# Mutating a nanobody against a DUF4176 domain-containing protein

The starting design was a nanobody (VHH) modelled against a DUF4176 domain-containing protein from Eubacteriales. The structures and binding outcomes described here were all predicted by computer, and none was measured.

Target sequence: MVMNKKIEQLLPIGTVVRIKGAKKRIMIHGIMIKIGDTNYDYAGVLYPEGLLGTESQIAFQAEDIDKIDFIGFIDAERQAFIAEQVIKQESEESNE

Starting nanobody: EVQLVESGGGLVQAGGSLRLSCAASGSDFALHEKRWYRQAPGKQRELVASISISGRTNYVDSVKGRFTISRDNAENTLYLQMNSLKPEDTAVYYCWDLRIGLGGTPYWGQGTQVTVSS

Backbone model:
């Protein structure tokens, strides 16, 4: 019910984050990922290794993030995409 | 490839306790969400508990306060401590590991039976 505010707060792809209790950092390369019945805020890869083959992608939630070391690129195109996702989510909630 | 092997199931009297273990092979155990599911005879598989990559836990209401999910990242092992067991907890319990390869899906263990007698 508060998904549209959460969507606006999503970090941009390319962001490098630290996870609570973990030593390795993650670079975000995906947002709003659905796996089975579960929606995840982010998908990423280990920093600096990147995508090393099978089983190297990590799905997680905003609540797992401890600190942000680098914020990815933000421009008008990215902001327009986010705005469209907010509108899409509001439309889906109205049709429930 | 990841293999998940559950153990620690068995027959126990109502009110008793069991600790389930799930030994995982493969690398980066700590960087993937883990879950326990269960399936009672004739019922759909249901989520019991989850633990996120940062250690955040969630439980289905029927087990809150009785079950505890935990992990030991040094030993690549997921646990479910089950206390105050009830006959309705009787099920096959499965561990689950969220790993996403290039087109992969989450991994399931083969299950361990828990039977709670009244």
């Amino acid at each position: 019910m508060v998904m549209n505010k959460k969507i606006e707060q999503l970090l941009p792809i390319g962001t490098v984050v630290r996870i609570k209790g973990a030593k390795k950092r993650i670079m975000i390369h995906g947002i709003m990922i659905k796996i089975g019945d579960t929606n995840y805020d982010y998908a990423g890869v280990l920093y600096p290794e990147g995508l090393l083959g099978t089983e190297s992608q990590i799905a997680f939630q905003a609540e797992d993030i401890d600190k942000i070391d680098f914020i990815g690129f933000i421009d008008a195109e990215r902001q327009a995409f986010i705005a469209e996702q907010v509108i899409k989510q509001e439309s889906e909630e109205s049709n429930e | 490839e990841v293999q998940l092997v559950e153990s620690g199931g068995g027959l126990v009297q109502a009110g008793g306790s069991l600790r389930l273990s799930c030994a995982a092979s493969g690398s980066d155990f700590a960087l993937h969400e883990k879950r326990w599911y269960r399936q009672a005879p004739g019922k759909q598989r249901e989520l019991v508990a989850s633990i996120s990559i940062s250690g955040r836990t969630n439980y289905v209401d029927s087990v809150k306060g009785r079950f505890t999910i935990s992990r030991d990242n040094a030993e690549n092992t997921l646990y479910l401590q089950m206390n105050s067991l009830k006959p309705e907890d009787t099920a096959v319990y499965y561990c689950w590991d969220l790993r996403i390869g290039l087109g992969g899906t989450p991994y399931w263990g083969q299950g361990t039976q828990v039977t709670v007698s009244s």

Residues are numbered sequentially along each chain, without an antibody numbering scheme.

All three binding loops of the nanobody reached the target. In CDR1, L31 rested against target L46 and I58, while E33 hydrogen-bonded to target Y40, and R35 to target T38 and Y40. In CDR2, I53 lay among target I19, I58 and F60, and S52, S54 and R56 made polar contacts with target D64. In CDR3, L98 and I100 both touched target I35, and Y107 hydrogen-bonded to target E55.

Each step made one mutation in the parent sequence, meaning the best nanobody found up to that point.

## Step 1: L31I

L31I, in CDR1, left predicted binding essentially unchanged. Isoleucine met target L46 and I58 just as leucine had, suggesting that this hydrophobic patch was indifferent to where the side chain branched. Leucine was kept.

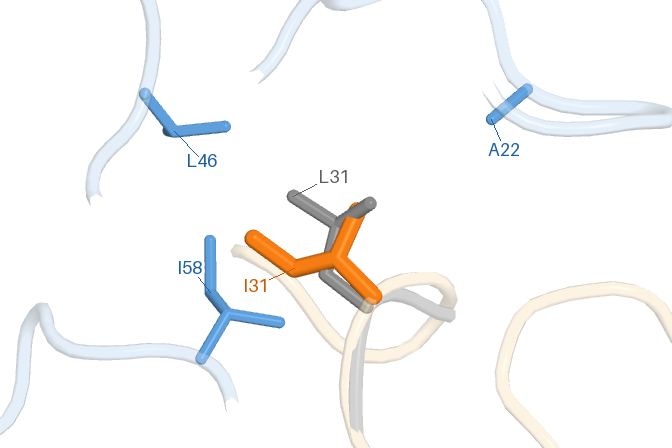
L31I, with the old side chain in gray, the new one in orange, and target A22, L46 and I58 in blue. Dashes in these pictures mark polar contacts in a single prediction; a bond that most other predictions lack is treated as absent in the text.

## Step 2: I100L

Predicted binding stayed about the same with I100L in CDR3. Isoleucine had contacted target I35, Q57 and A59 and shared a backbone hydrogen bond with Q57. Leucine only grazed target I35, T54 and E55, and the contacts do not explain why this looser fit cost so little. The mutation was not adopted.

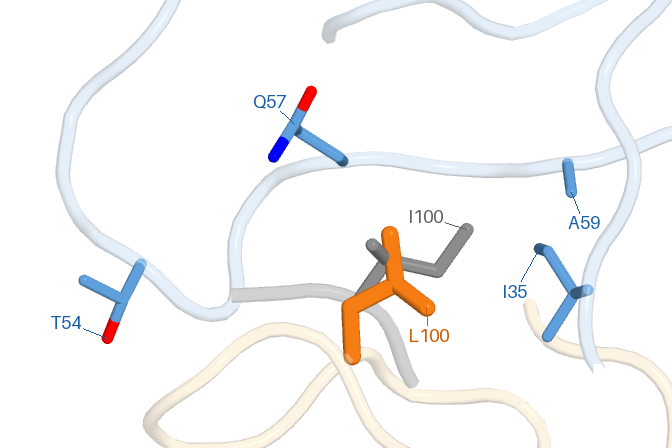
I100L beside target I35, T54, Q57 and A59.

## Step 3: S54Y

S54Y, in CDR2, greatly reduced predicted binding. The small serine had fitted against target K20 and D64, hydrogen-bonding to the latter. With tyrosine, the nanobody could not be placed reliably on the target, perhaps because the ring had too little room. Serine stayed.

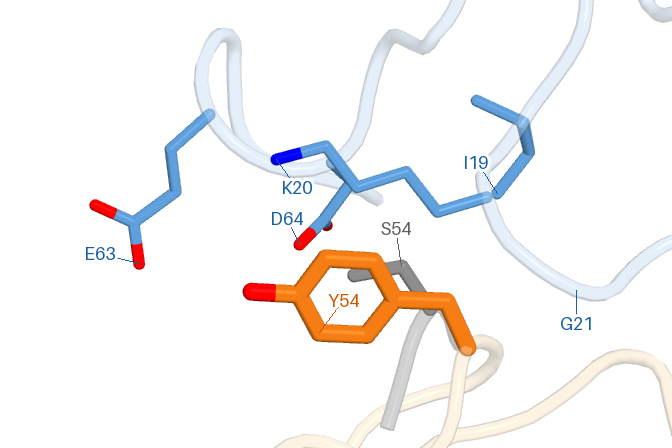
S54Y near target I19, K20, G21, E63 and D64.

## Step 4: I100W

I100W made no appreciable difference to predicted binding. Like isoleucine, tryptophan lay against target I35, Q57 and A59, although the backbone hydrogen bond to Q57 was absent. The site seemed to accept a larger hydrophobic group without rewarding it, and isoleucine remained.

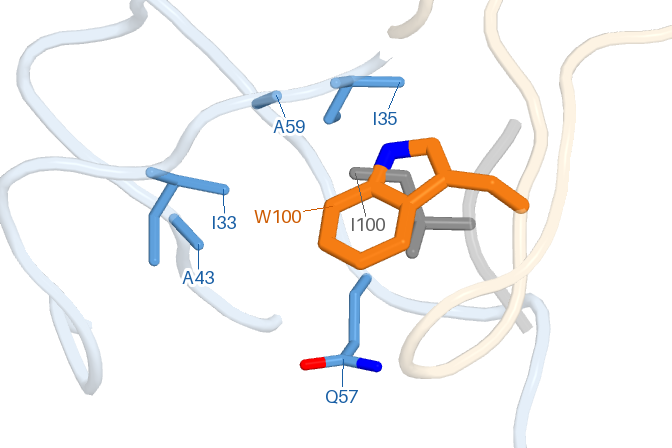
I100W with target I33, I35, A43, Q57 and A59.

## Step 5: L98R

L98R, in CDR3, improved predicted binding. Arginine preserved leucine's contacts with target I35 and Y40 and also reached target A59. Nearby, binder I100 gained a backbone hydrogen bond with target E55 while leaving target A59, and binder E33 lost its packing against target Y40.

Arginine's long hydrocarbon stem can stand in for leucine, and its positive tip may have suited a target rich in acidic residues. L98R entered the parent sequence.

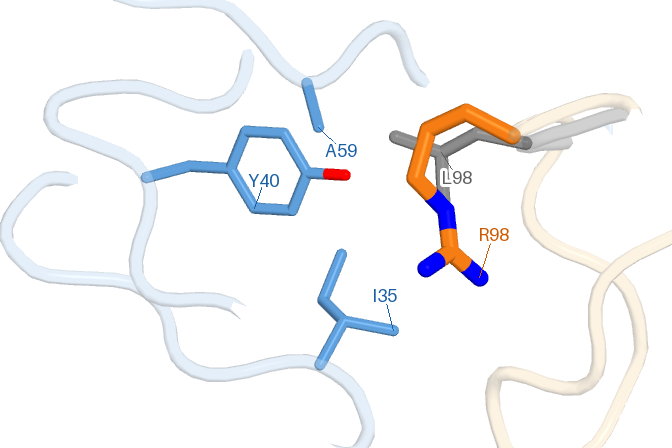
L98R alongside target I35, Y40 and A59.

## Step 6: I100L

Tried with R98 in place, I100L again left predicted binding unchanged. Leucine held the contacts with target I35 and Q57 but lacked the backbone hydrogen bond to target E55, which suggests that this bond contributed little. The parent sequence retained isoleucine.

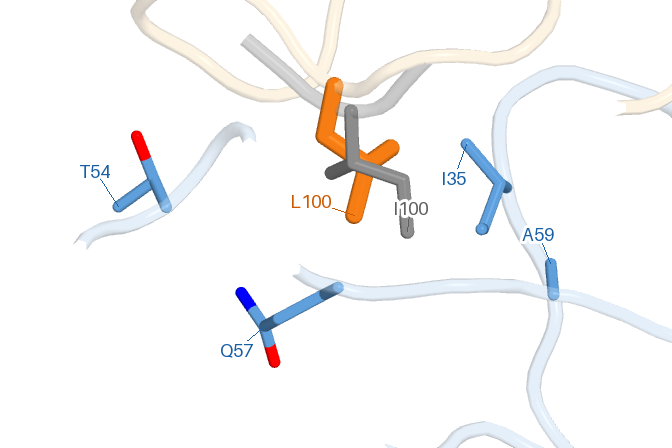
I100L near target I35, T54, Q57 and A59.

## Step 7: R99Q

Predicted binding was reduced by R99Q in CDR3. Arginine had made no consistent target contact, whereas glutamine touched target E55. Binder I100 regained target A59, but lost its backbone bond to target E55. Packing was also lost between binder R98 and target Y40, and between binder Y107 and target E55.

Arginine may therefore have helped indirectly, through its charge or by supporting the shape of the loop. It was kept.

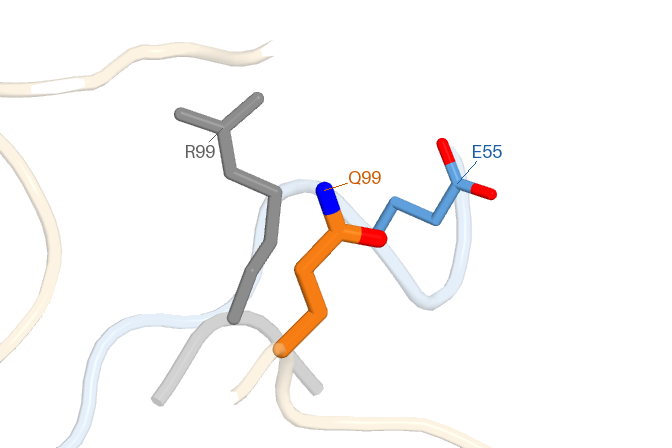
R99Q beside target E55.

## Step 8: S54N

S54N sharply reduced predicted binding and was discarded. Serine had touched and hydrogen-bonded to target D64, but the asparagine variant gave no dependable model of the complex. Together with S54Y, this hinted that even a modest increase in size was poorly tolerated here.

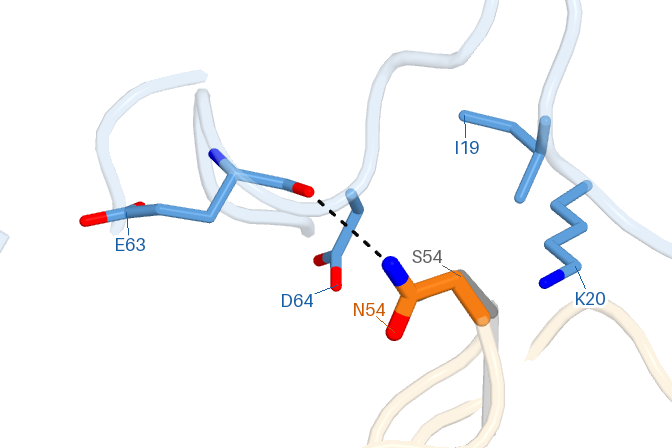
S54N with target I19, K20, E63 and D64.

## Step 9: L102R

With L102R in CDR3, predicted binding improved. Leucine had only brushed target T54, while arginine settled against target E55. Binder G101 gained a backbone hydrogen bond with target T54, and binder I100 recovered its contact with target A59. Hydrogen bonds from binder R35 to target Y40 and from the binder I100 backbone to target E55 were lost.

A positive side chain beside a glutamate plausibly helped, although no salt bridge was seen. The parent sequence now carried L98R/L102R.

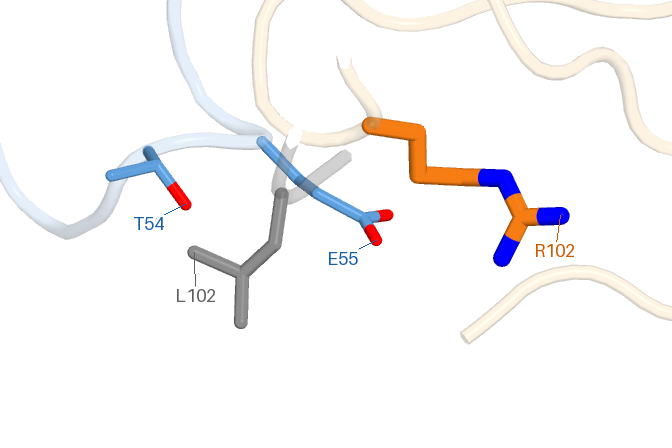
L102R next to target T54 and E55.

## Step 10: I53T

I53T, in CDR2, reduced predicted binding. Isoleucine had touched target I19, F60 and D64, of which threonine reached only I19. Binder L31 also lost contact with target L46. The smaller, more polar side chain probably left a largely hydrophobic site underfilled, and isoleucine was retained.

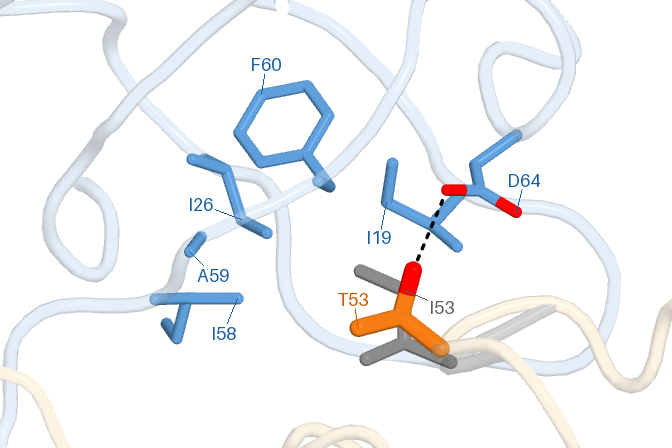
I53T among target I19, I26, I58, A59, F60 and D64.

## Step 11: R56D

A large reduction in predicted binding followed R56D in CDR2. Arginine had leaned on target E63 and formed a salt bridge with target D64. Aspartate put a negative charge close to that same carboxylate, likely turning attraction into repulsion. A new hydrogen bond from binder R99 to the backbone of target E55 did not compensate, and the mutation was dropped.

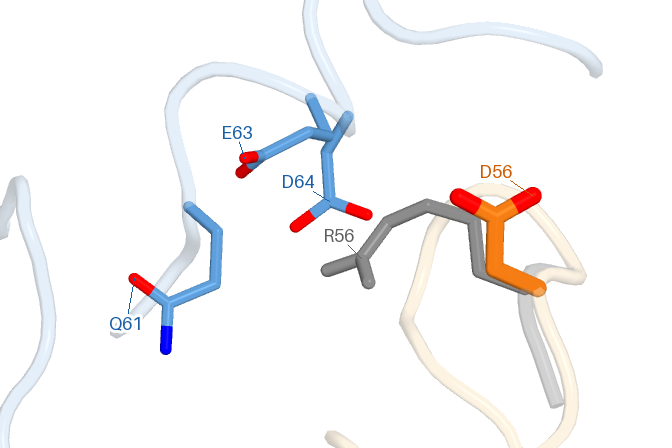
R56D beside target Q61, E63 and D64.

## Step 12: R99K

R99K strongly reduced predicted binding. In this parent sequence arginine rested against target E55, and lysine kept that contact and added a salt bridge. However, binder R102 lost its packing with that glutamate, binder Y107 lost its hydrogen bond to it, and binder H32 left target I58.

Positive charge alone was apparently insufficient, and lysine may have engaged the glutamate at its neighbours' expense. Arginine stayed.

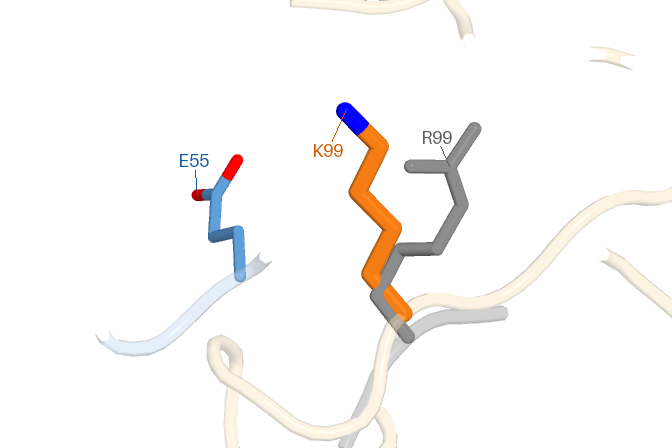
R99K with target E55.

## Step 13: G104N

Predicted binding held steady with G104N in CDR3. Glycine had skimmed target I35 and G36. Asparagine made fuller contact with target I35, while binder G101 lost its backbone bond to target T54. The two effects may have cancelled, and glycine was kept.

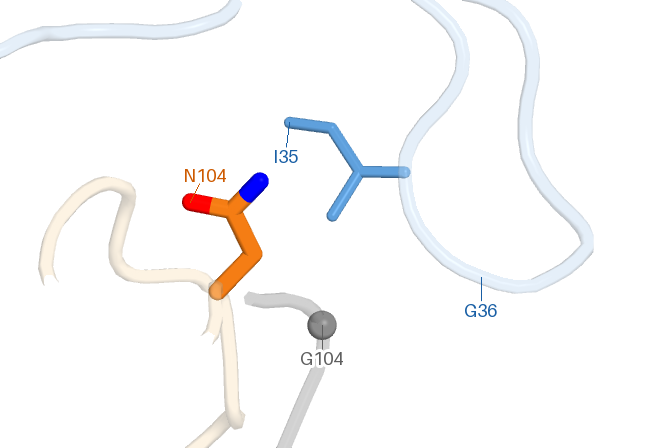
G104N near target I35 and G36.

## Step 14: S54N

Repeated in the L98R/L102R parent sequence, S54N once more greatly reduced predicted binding. This time asparagine could be placed, touching target D64 and hydrogen-bonding to the backbone of target E63. Serine's hydrogen bond to target D64 and its contact with target K20 were gone, so the longer side chain seemed a poor geometric match. It was not carried forward.

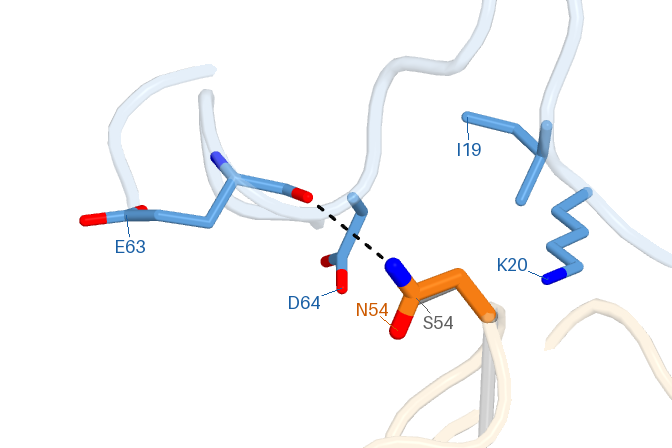
S54N alongside target I19, K20, E63 and D64.

## Step 15: S52E

S52E, in CDR2, left predicted binding much reduced. Serine's hydrogen bond to target D64 gave way to a close approach of two negative charges, probably repulsive as with R56D.

The disturbance spread: binder R35 lost its hydrogen bond to target T38, binder I53 left target F60, and binder G101 lost its backbone bond to target T54. Binder R99 did gain a hydrogen bond to the backbone of target E55. The parent sequence kept serine.

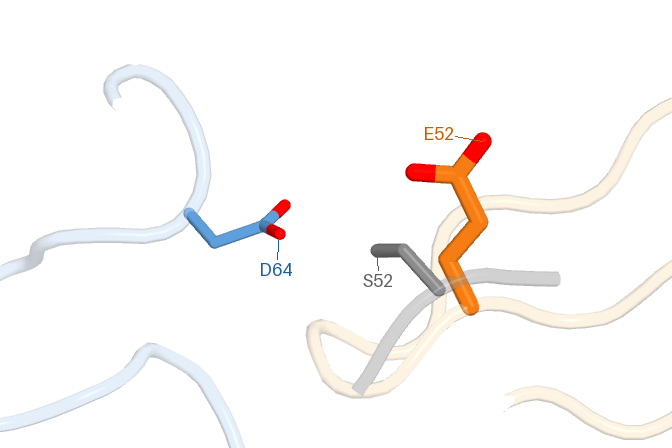
S52E beside target D64.

## Step 16: R99F

Predicted binding was steeply reduced by R99F. Phenylalanine still touched target E55, but binder R102 no longer did. The contact of binder H32 with target I58 and the backbone bond of binder G101 with target T54 also disappeared.

Amide, amine and aromatic replacements had now all disturbed other contacts, suggesting that the loop depended on arginine's particular shape and chemistry. R99 remained.

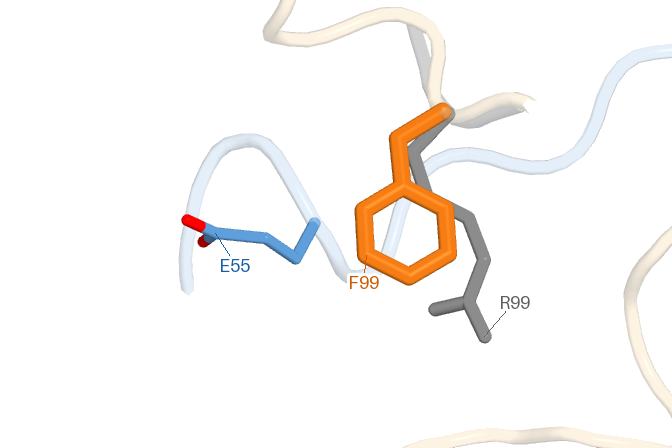
R99F next to target E55.

## Step 17: L31W

L31W improved predicted binding. Tryptophan kept leucine's contacts with target L46 and I58 and extended to target I19, A22, K24 and I26. Binder R99 gained a hydrogen bond to the backbone of target E55, while binder H32 lost contact with target I58.

Isoleucine, the same size as leucine, had made no difference here, so the gain probably came from the broad ring covering more of a mostly hydrophobic surface. L31W joined the parent sequence.

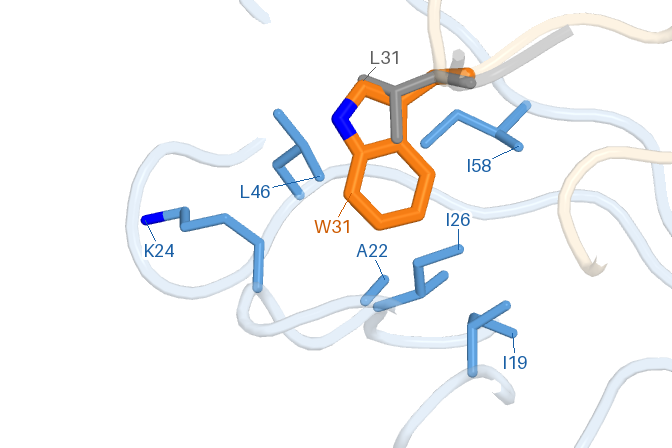
L31W among target I19, A22, K24, I26, L46 and I58.

## Step 18: E33M

E33M, in CDR1, reduced predicted binding severely. Glutamate had hydrogen-bonded to target Y40, and with methionine no trustworthy arrangement of the complex emerged. Methionine is a poor hydrogen-bond acceptor, so loss of that bond is a plausible cause. Glutamate was retained.

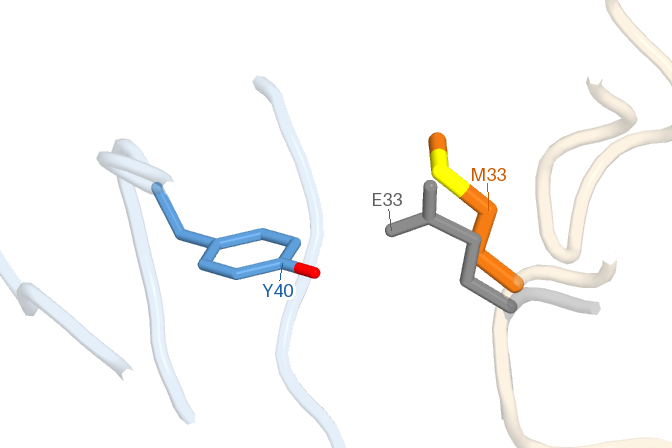
E33M beside target Y40.

## The resulting design

The best design was L31W/L98R/L102R, whose predicted binding was greatly improved over the start and whose interface was modelled with confidence.

Final nanobody: EVQLVESGGGLVQAGGSLRLSCAASGSDFAWHEKRWYRQAPGKQRELVASISISGRTNYVDSVKGRFTISRDNAENTLYLQMNSLKPEDTAVYYCWDRRIGRGGTPYWGQGTQVTVSS

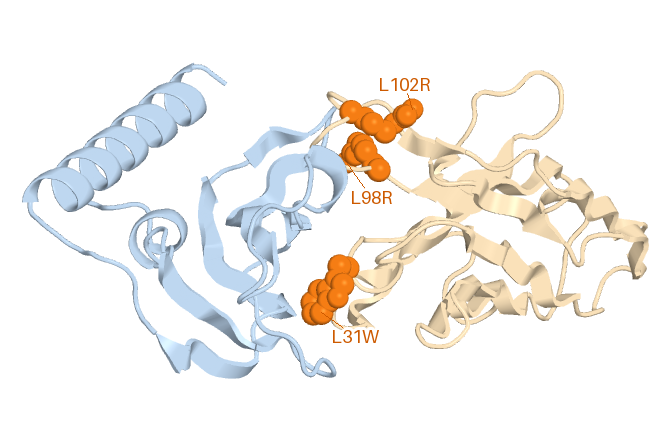
The whole final complex, with the target in pale blue, the nanobody in pale orange, and the side chains of L31W/L98R/L102R as orange spheres.

## What this target wants from a binder

The predictions favored substantial hydrophobic side chains over the patch formed by target I19, I26, L46, I58 and F60. Tryptophan at binder position 31 and isoleucine at 53 shared this surface, while a small polar residue at 53 fared worse.

Around target D64, they favored small hydrogen-bond donors and a positive partner, supplied by binder S52, S54 and R56. Acidic residues at 52 or 56, and larger side chains at 54, were the changes to avoid. Binder E33 and R35 provided hydrogen bonds to target Y40 and T38, respectively, and methionine was no substitute for that glutamate.

In CDR3, the predictions favored arginine at 98, 99 and 102. In the final model, binder R98 lay against target I35 and hydrogen-bonded to its backbone and to target T38, while binder R99, R102 and Y107 gathered around target E55. Even lysine could not replace R99. Binder positions 100 and 104 were more permissive, accepting leucine or tryptophan at the first and asparagine at the second with no clear change in predicted binding.